Side chain swaps in a minibinder against a bacterial ABM domain-containing protein

The starting design is a helical minibinder of 75 residues that rests mainly its third helix against a bacterial ABM domain-containing protein. All structures and binding outcomes here come from computation, and none has been measured in the laboratory.

Target sequence: MEKVIVRYKLKPGKAAENEQLIKAVYQQLHREGMEGLSYATYKLDDGLTFMHIANYSGEGKAPLPDIEAFKAFQAGMQDRCDELPVVYHVTEIGSYNLRYDYSGSSVESDNN

Starting design: SEEERRERFRQAFDEMEEMFRKFEDGELTEEELLERFQELLENNGVSPEERRQLRNFLEFLLEGHKMFHGSRSRQ

Structure prediction before any mutation:
Amino acid sequence: MEKVIVRYKLKPGKAAENEQLIKAVYQQLHREGMEGLSYATYKLDDGLTFMHIANYSGEGKAPLPDIEAFKAFQAGMQDRCDELPVVYHVTEIGSYNLRYDYSGSSVESDNN
Amino acid sequence: SEEERRERFRQAFDEMEEMFRKFEDGELTEEELLERFQELLENNGVSPEERRQLRNFLEFLLEGHKMFHGSRSRQ
Repeated sequence: MEKVIVRYKLKPGKAAENEQLIKAVYQQLHREGMEGLSYATYKLDDGLTFMHIANYSGEGKAPLPDIEAFKAFQAGMQDRCDELPVVYHVTEIGSYNLRYDYSGSSVESDNN
Repeated sequence: SEEERRERFRQAFDEMEEMFRKFEDGELTEEELLERFQELLENNGVSPEERRQLRNFLEFLLEGHKMFHGSRSRQ
């Protein structure tokens, strides 16, 4: 089981475009389904820094066809970023009420 | 000049992305991709920080590939 965090920072004025591309990725994931993947995206309070958190098995699950929305998101990354993506491979030290799916819903809100 | 440096970095970046596409298309194994990437870094005269940025971005592309296609560990 792999757990990764990706962090990047956008150029000023690029947040709306980046969010549209990300929303298209999640639309495609929800439409097609992807088993064995947990995936969430957060925008930090500066409005420009994004963090993606992914957890996936990597055990040779049959891959979905190309995720075109994800390719579109990746393709423009160099031009949108002031700080290019960095991948952190992380070890979970602990967790508490990390999932909000007692009713089976996906991650929805960043409300406190 | 700064302009020439930015152009060299952009060219290296574009070459890295093309190598990645060949890997996605099955024309290169991951090992061959990494070997060619190392040669790219040696041949383009990019700074140590620029090399780090290129490595980080290639890793970002590879993680995206693994996330959606599963591990292609050899066999």

The binder's N56, E59 and E63 lie along a target strand bearing V86, V87 and H89. Its F57, F60 and L61 meet the helix carrying the target's Q74 and M77, while its M67 and F68 gather around the target's L37 and F70. Each variant is built on the running best and compared with it.

1. What does E63S, in the binder's third helix, do? Prediction: computed binding goes down sharply. The glutamate hydrogen-bonds to the target's Y56 and H89 and lies against V87. With serine, the binder has no reliable placement, perhaps because so small and polar a side chain covers little of these strands.

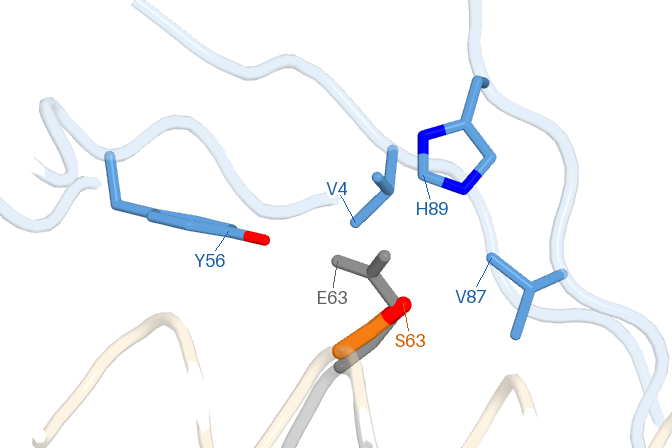
E63S laid onto the earlier design's pose near target Y56, V87 and H89, with the old side chain gray, the new one orange and target residues blue. Only one of the repeated predictions is pictured each time, with dashes for its possible hydrogen bonds; some don't hold up in repeat predictions, and the text doesn't count them.

2. How does M67I, near the end of that helix, fare? Prediction: it comes out ahead and becomes the running best. Methionine touches the target's L37, Y39, Y56 and F70, while isoleucine keeps only L37 and Y56. However, binder F68 trades target M34 for Y39, and new hydrogen bonds join its backbone to that of target I67, and the backbone of binder G70 to target D66. The shorter side chain may let this segment settle closer.

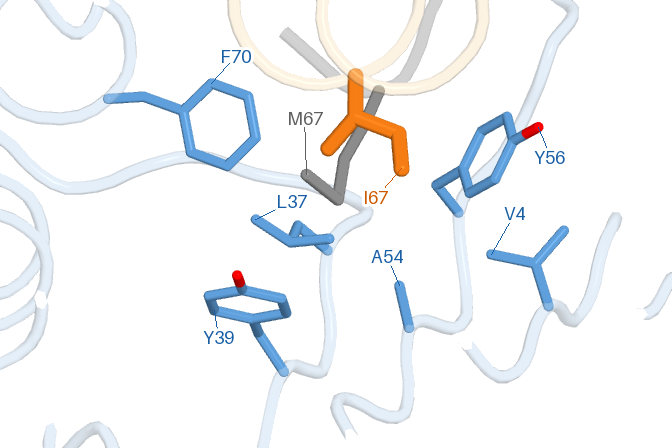
M67I among target L37, Y39, Y56 and F70.

3. What follows from R52Q+F57Y, both in the third helix? Prediction: computed binding goes up, and both swaps are carried forward. Position 52 has no lasting target contact either way. Tyrosine keeps the phenylalanine's contacts with target M77, L84 and P85 and adds a hydrogen bond to the backbone of Q78. That hydroxyl is a plausible cause, although neither swap is tested alone.

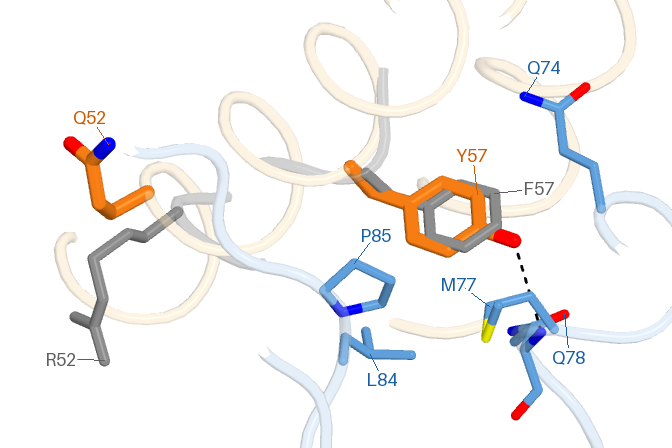
F57Y and R52Q, with target M77, Q78, L84 and P85.

4. How does L61G compare with the running best? Prediction: it comes out behind. Leucine rests against the target's Q74, which glycine only grazes, and binder F9 loses a contact with target L84. Lost packing and glycine's tendency to loosen a helix could both contribute.

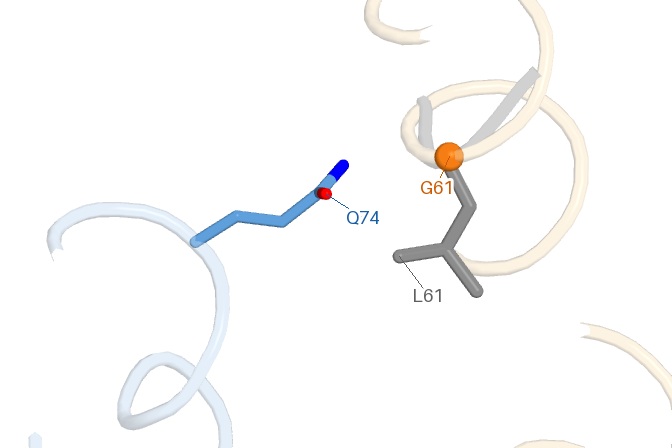
L61G beside target Q74.

5. What about E24D+L61P, in the first and third helices? Prediction: this variant falls far behind, with no dependable docking arrangement. E24 only brushes the target's K71, whereas L61 sits against Q74. Proline lacks the backbone hydrogen a helix needs, making it the likelier culprit of the pair.

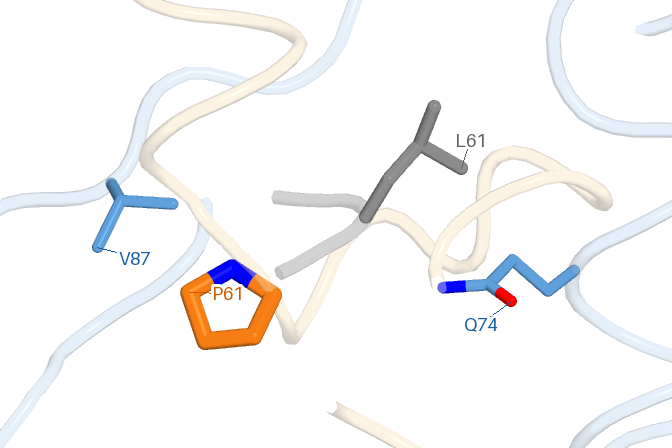
L61P laid onto the earlier design's pose, near target Q74 and V87.

6. Does E59V change anything? Prediction: computed binding holds about level, and the running best stays. Valine keeps the contact with target V87 but gives up the hydrogen bond to H89. Binder E63, which in the running best touches H89 without bonding to it, picks up that bond while also nearing the like-charged target E2. This handover may offset the loss.

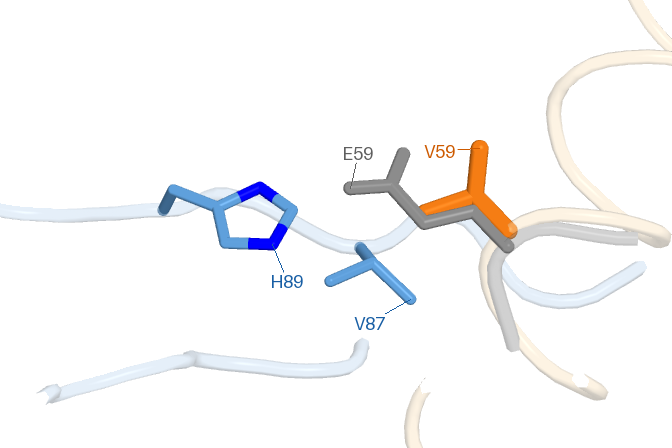
E59V beside target V87 and H89.

7. Where does F60I+E63I land? Prediction: far behind, and the complex cannot be placed with confidence. Binder F60 spans the target's V6, Q74, M77 and P85, and E63 hydrogen-bonds to Y56. Isoleucine may be unable to fill the space of the phenylalanine ring, but the two swaps cannot be judged separately here.

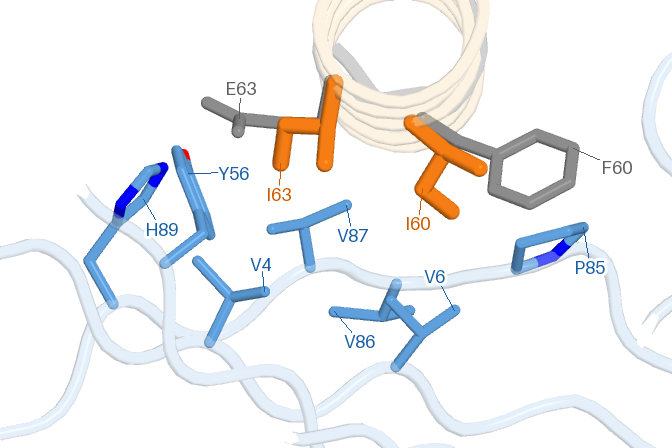
F60I and E63I laid onto the earlier design's pose, near target V6, Y56, P85 and H89.

8. What is the effect of E18A+E49R, in the first and third helices? Prediction: the variant comes out roughly even and is not kept. Neither position holds a persistent target contact before or after, which probably explains why even a charge reversal makes little difference.

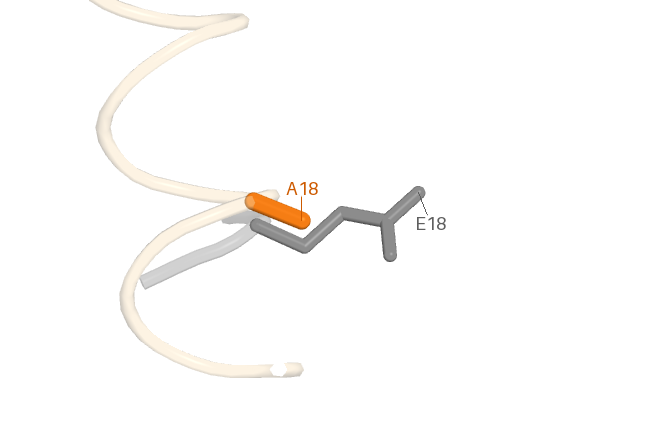
E18A, with no target residue near enough to be drawn.

9. How does F60E do? Prediction: computed binding goes down steeply, and no trustworthy pose remains. The swap puts a charge where a ring nestles among the target's V6, Q74, M77 and P85. This largely nonpolar pocket probably cannot compensate a carboxylate for leaving water.

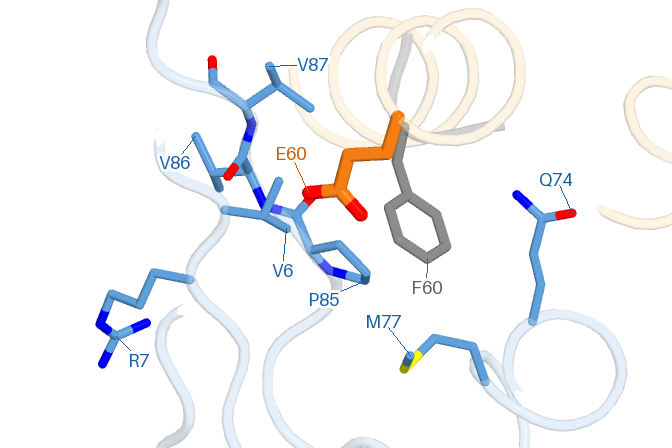
F60E laid onto the earlier design's pose, near target V6, Q74, M77 and P85.

10. What happens with F60L+G70S? Prediction: the pair comes out far behind, without a convincing placement. Leucine is hydrophobic but lacks the broad, flat face that F60 offers its pocket. Binder G70, in the loop after the third helix, lightly touches target L64 and D66, and serine could restrict that loop. Either swap may be responsible.

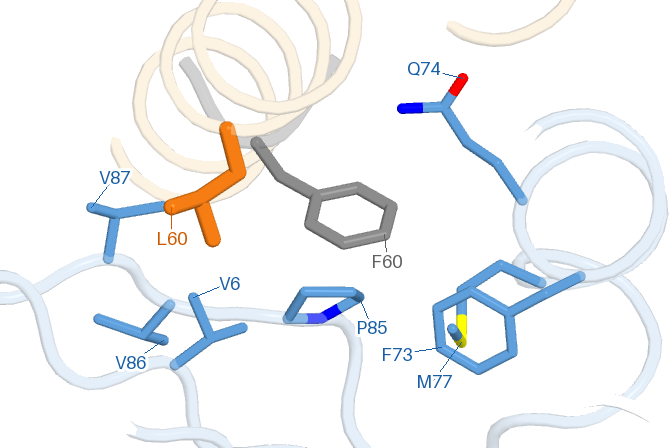
F60L laid onto the earlier design's pose, near target V6, F73, M77 and P85.

11. Which way does E59F move the design? Prediction: computed binding goes down. Phenylalanine loses the hydrogen bond to target H89 and makes only glancing contact with V87. Binder E63 takes over the H89 bond, as it does with E59V, so the difference may be that valine sits well on V87 and the bulky ring does not.

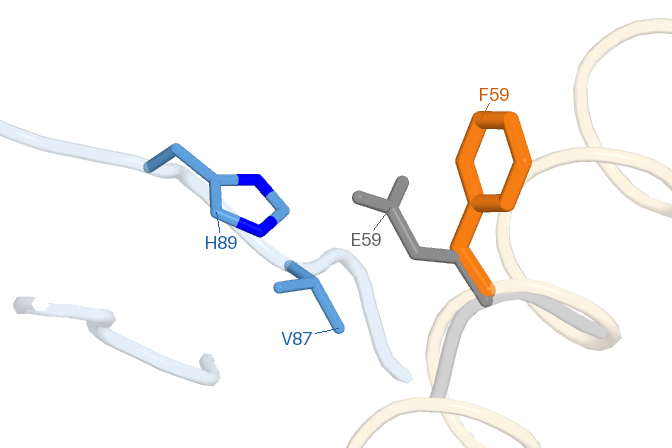
E59F beside target V87 and H89.

12. How does Y57W+E63F turn out? Prediction: it comes out far behind. Tryptophan keeps target M77 and P85 but loses L84 and the hydrogen bond to Q78. Phenylalanine leaves the bond to Y56 and the contact with H89 for target V4, V6, Y39, A54 and F70. The backbone of binder F60 gains a hydrogen bond to target Q74, but binder L61 and F9 lose their contacts with Q74 and L84. The two larger side chains may shift the helix from its seat.

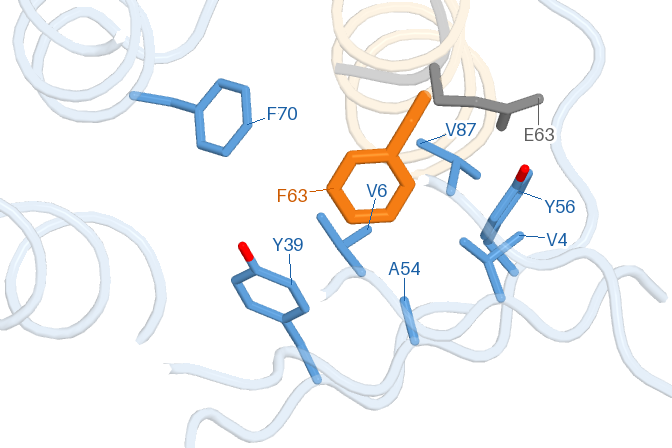
E63F among target V4, V6, Y39, A54 and F70.

13. What comes of Y57R+I67F? Prediction: computed binding goes down by a wide margin, and the pose is uncertain. Arginine brings a charge to the target's nonpolar M77, L84 and P85, while phenylalanine adds bulk where isoleucine fits against L37 and Y56. Either could disrupt the interface.

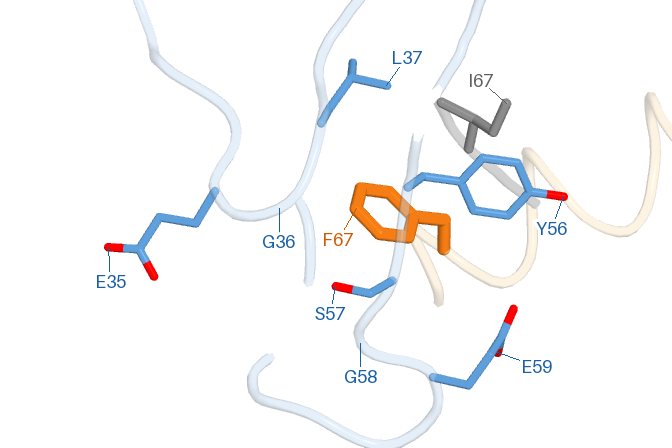
I67F laid onto the earlier design's pose, near target L37 and Y56.

14. Does R10L+E59Q alter the ranking? Prediction: it finishes about level, leaving the running best in place. Position 10, in the first helix, skims target Q78 either way. Glutamine lies against target V87 and H89, binder E63 supplies the hydrogen bond to H89, and binder F9 loses target L84. A charge at position 59 appears dispensable.

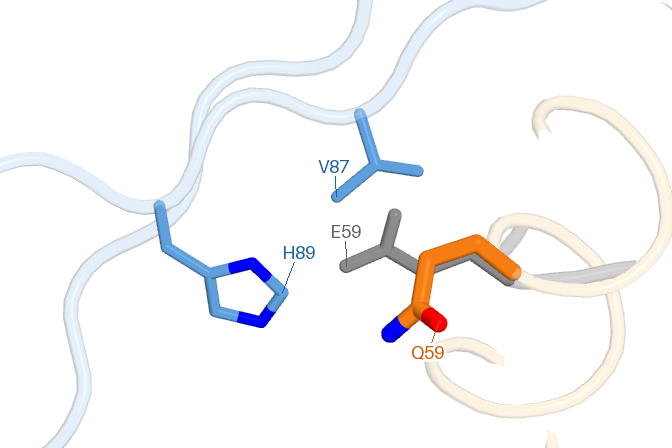
E59Q beside target V87 and H89.

15. How does Q53I+E63V, both in the third helix, compare? Prediction: it comes out ahead and is the new running best. Position 53, previously without a stable contact, now brushes target L84, which binder F9 leaves. Valine gives up the hydrogen bond to target Y56 and lightly touches V4, Y56, V87 and H89. Binder K66 gains a salt bridge with target E2, perhaps helped by the removal of a nearby negative charge. Neither swap can be credited alone, but the design evidently can do without glutamate at 63.

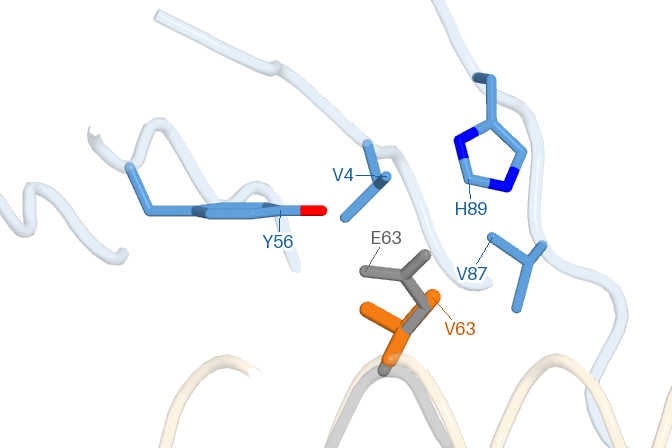
E63V among target V4, Y56, V87 and H89.

16. What does E17H+I67W do? Prediction: computed binding goes down, and the swaps are dropped. Histidine, in the first helix, turns a faint contact with target Q78 into a hydrogen bond, and binder Y57 also gains contact there. Tryptophan keeps target Y56 but leaves L37 for E2, V4 and A54, while binder K66 loses its hold on Y56. The large ring may crowd this corner, though its effect is not isolated.

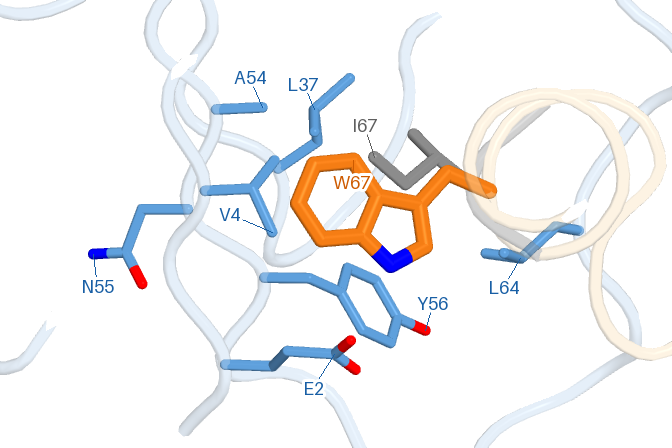
I67W near target E2, V4, L37, A54 and Y56.

The overall best is variant 15, carrying R52Q+Q53I+F57Y+E63V+M67I. It comes out far ahead of the starting design in the prediction, and its interface is modelled with confidence.

Final design: SEEERRERFRQAFDEMEEMFRKFEDGELTEEELLERFQELLENNGVSPEERQILRNYLEFLLVGHKIFHGSRSRQ

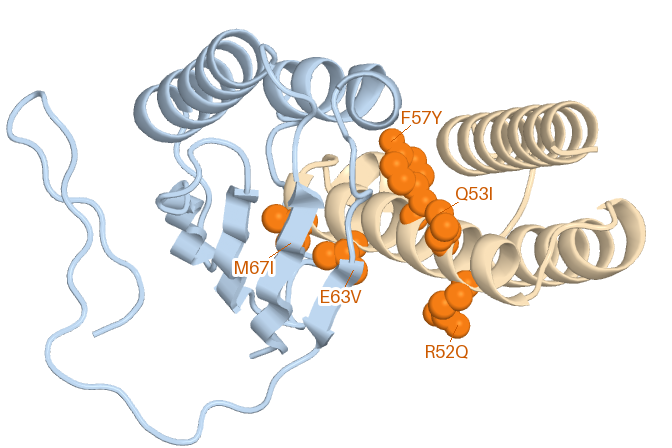
The whole final complex, with the target pale blue, the binder pale orange and side chains that differ from the start shown as orange spheres.

For this target, the predictions favor a helix anchored by hydrophobic side chains of well-matched size. They favor phenylalanine at binder position 60, among target V6, Q74, M77 and P85, tyrosine at 57 against M77, L84 and P85, and leucine at 61 against Q74. Toward the helix's end, compact isoleucine at 67 suits target L37 and Y56, and binder F68, never swapped, covers target L29, L37, Y39 and F70.

Along the target's strands, position 59 accepts glutamate, glutamine or valine against V87. Valine at 63, introduced with isoleucine at 53, accompanies a salt bridge from binder K66 to target E2.

The predictions argue against a negative charge at 60, serine at 63, phenylalanine at 59, and glycine or proline at 61. Smaller hydrophobics at 60, tryptophan or arginine at 57, and aromatic rings at 63 or 67 also call for caution, although these appear only in paired swaps.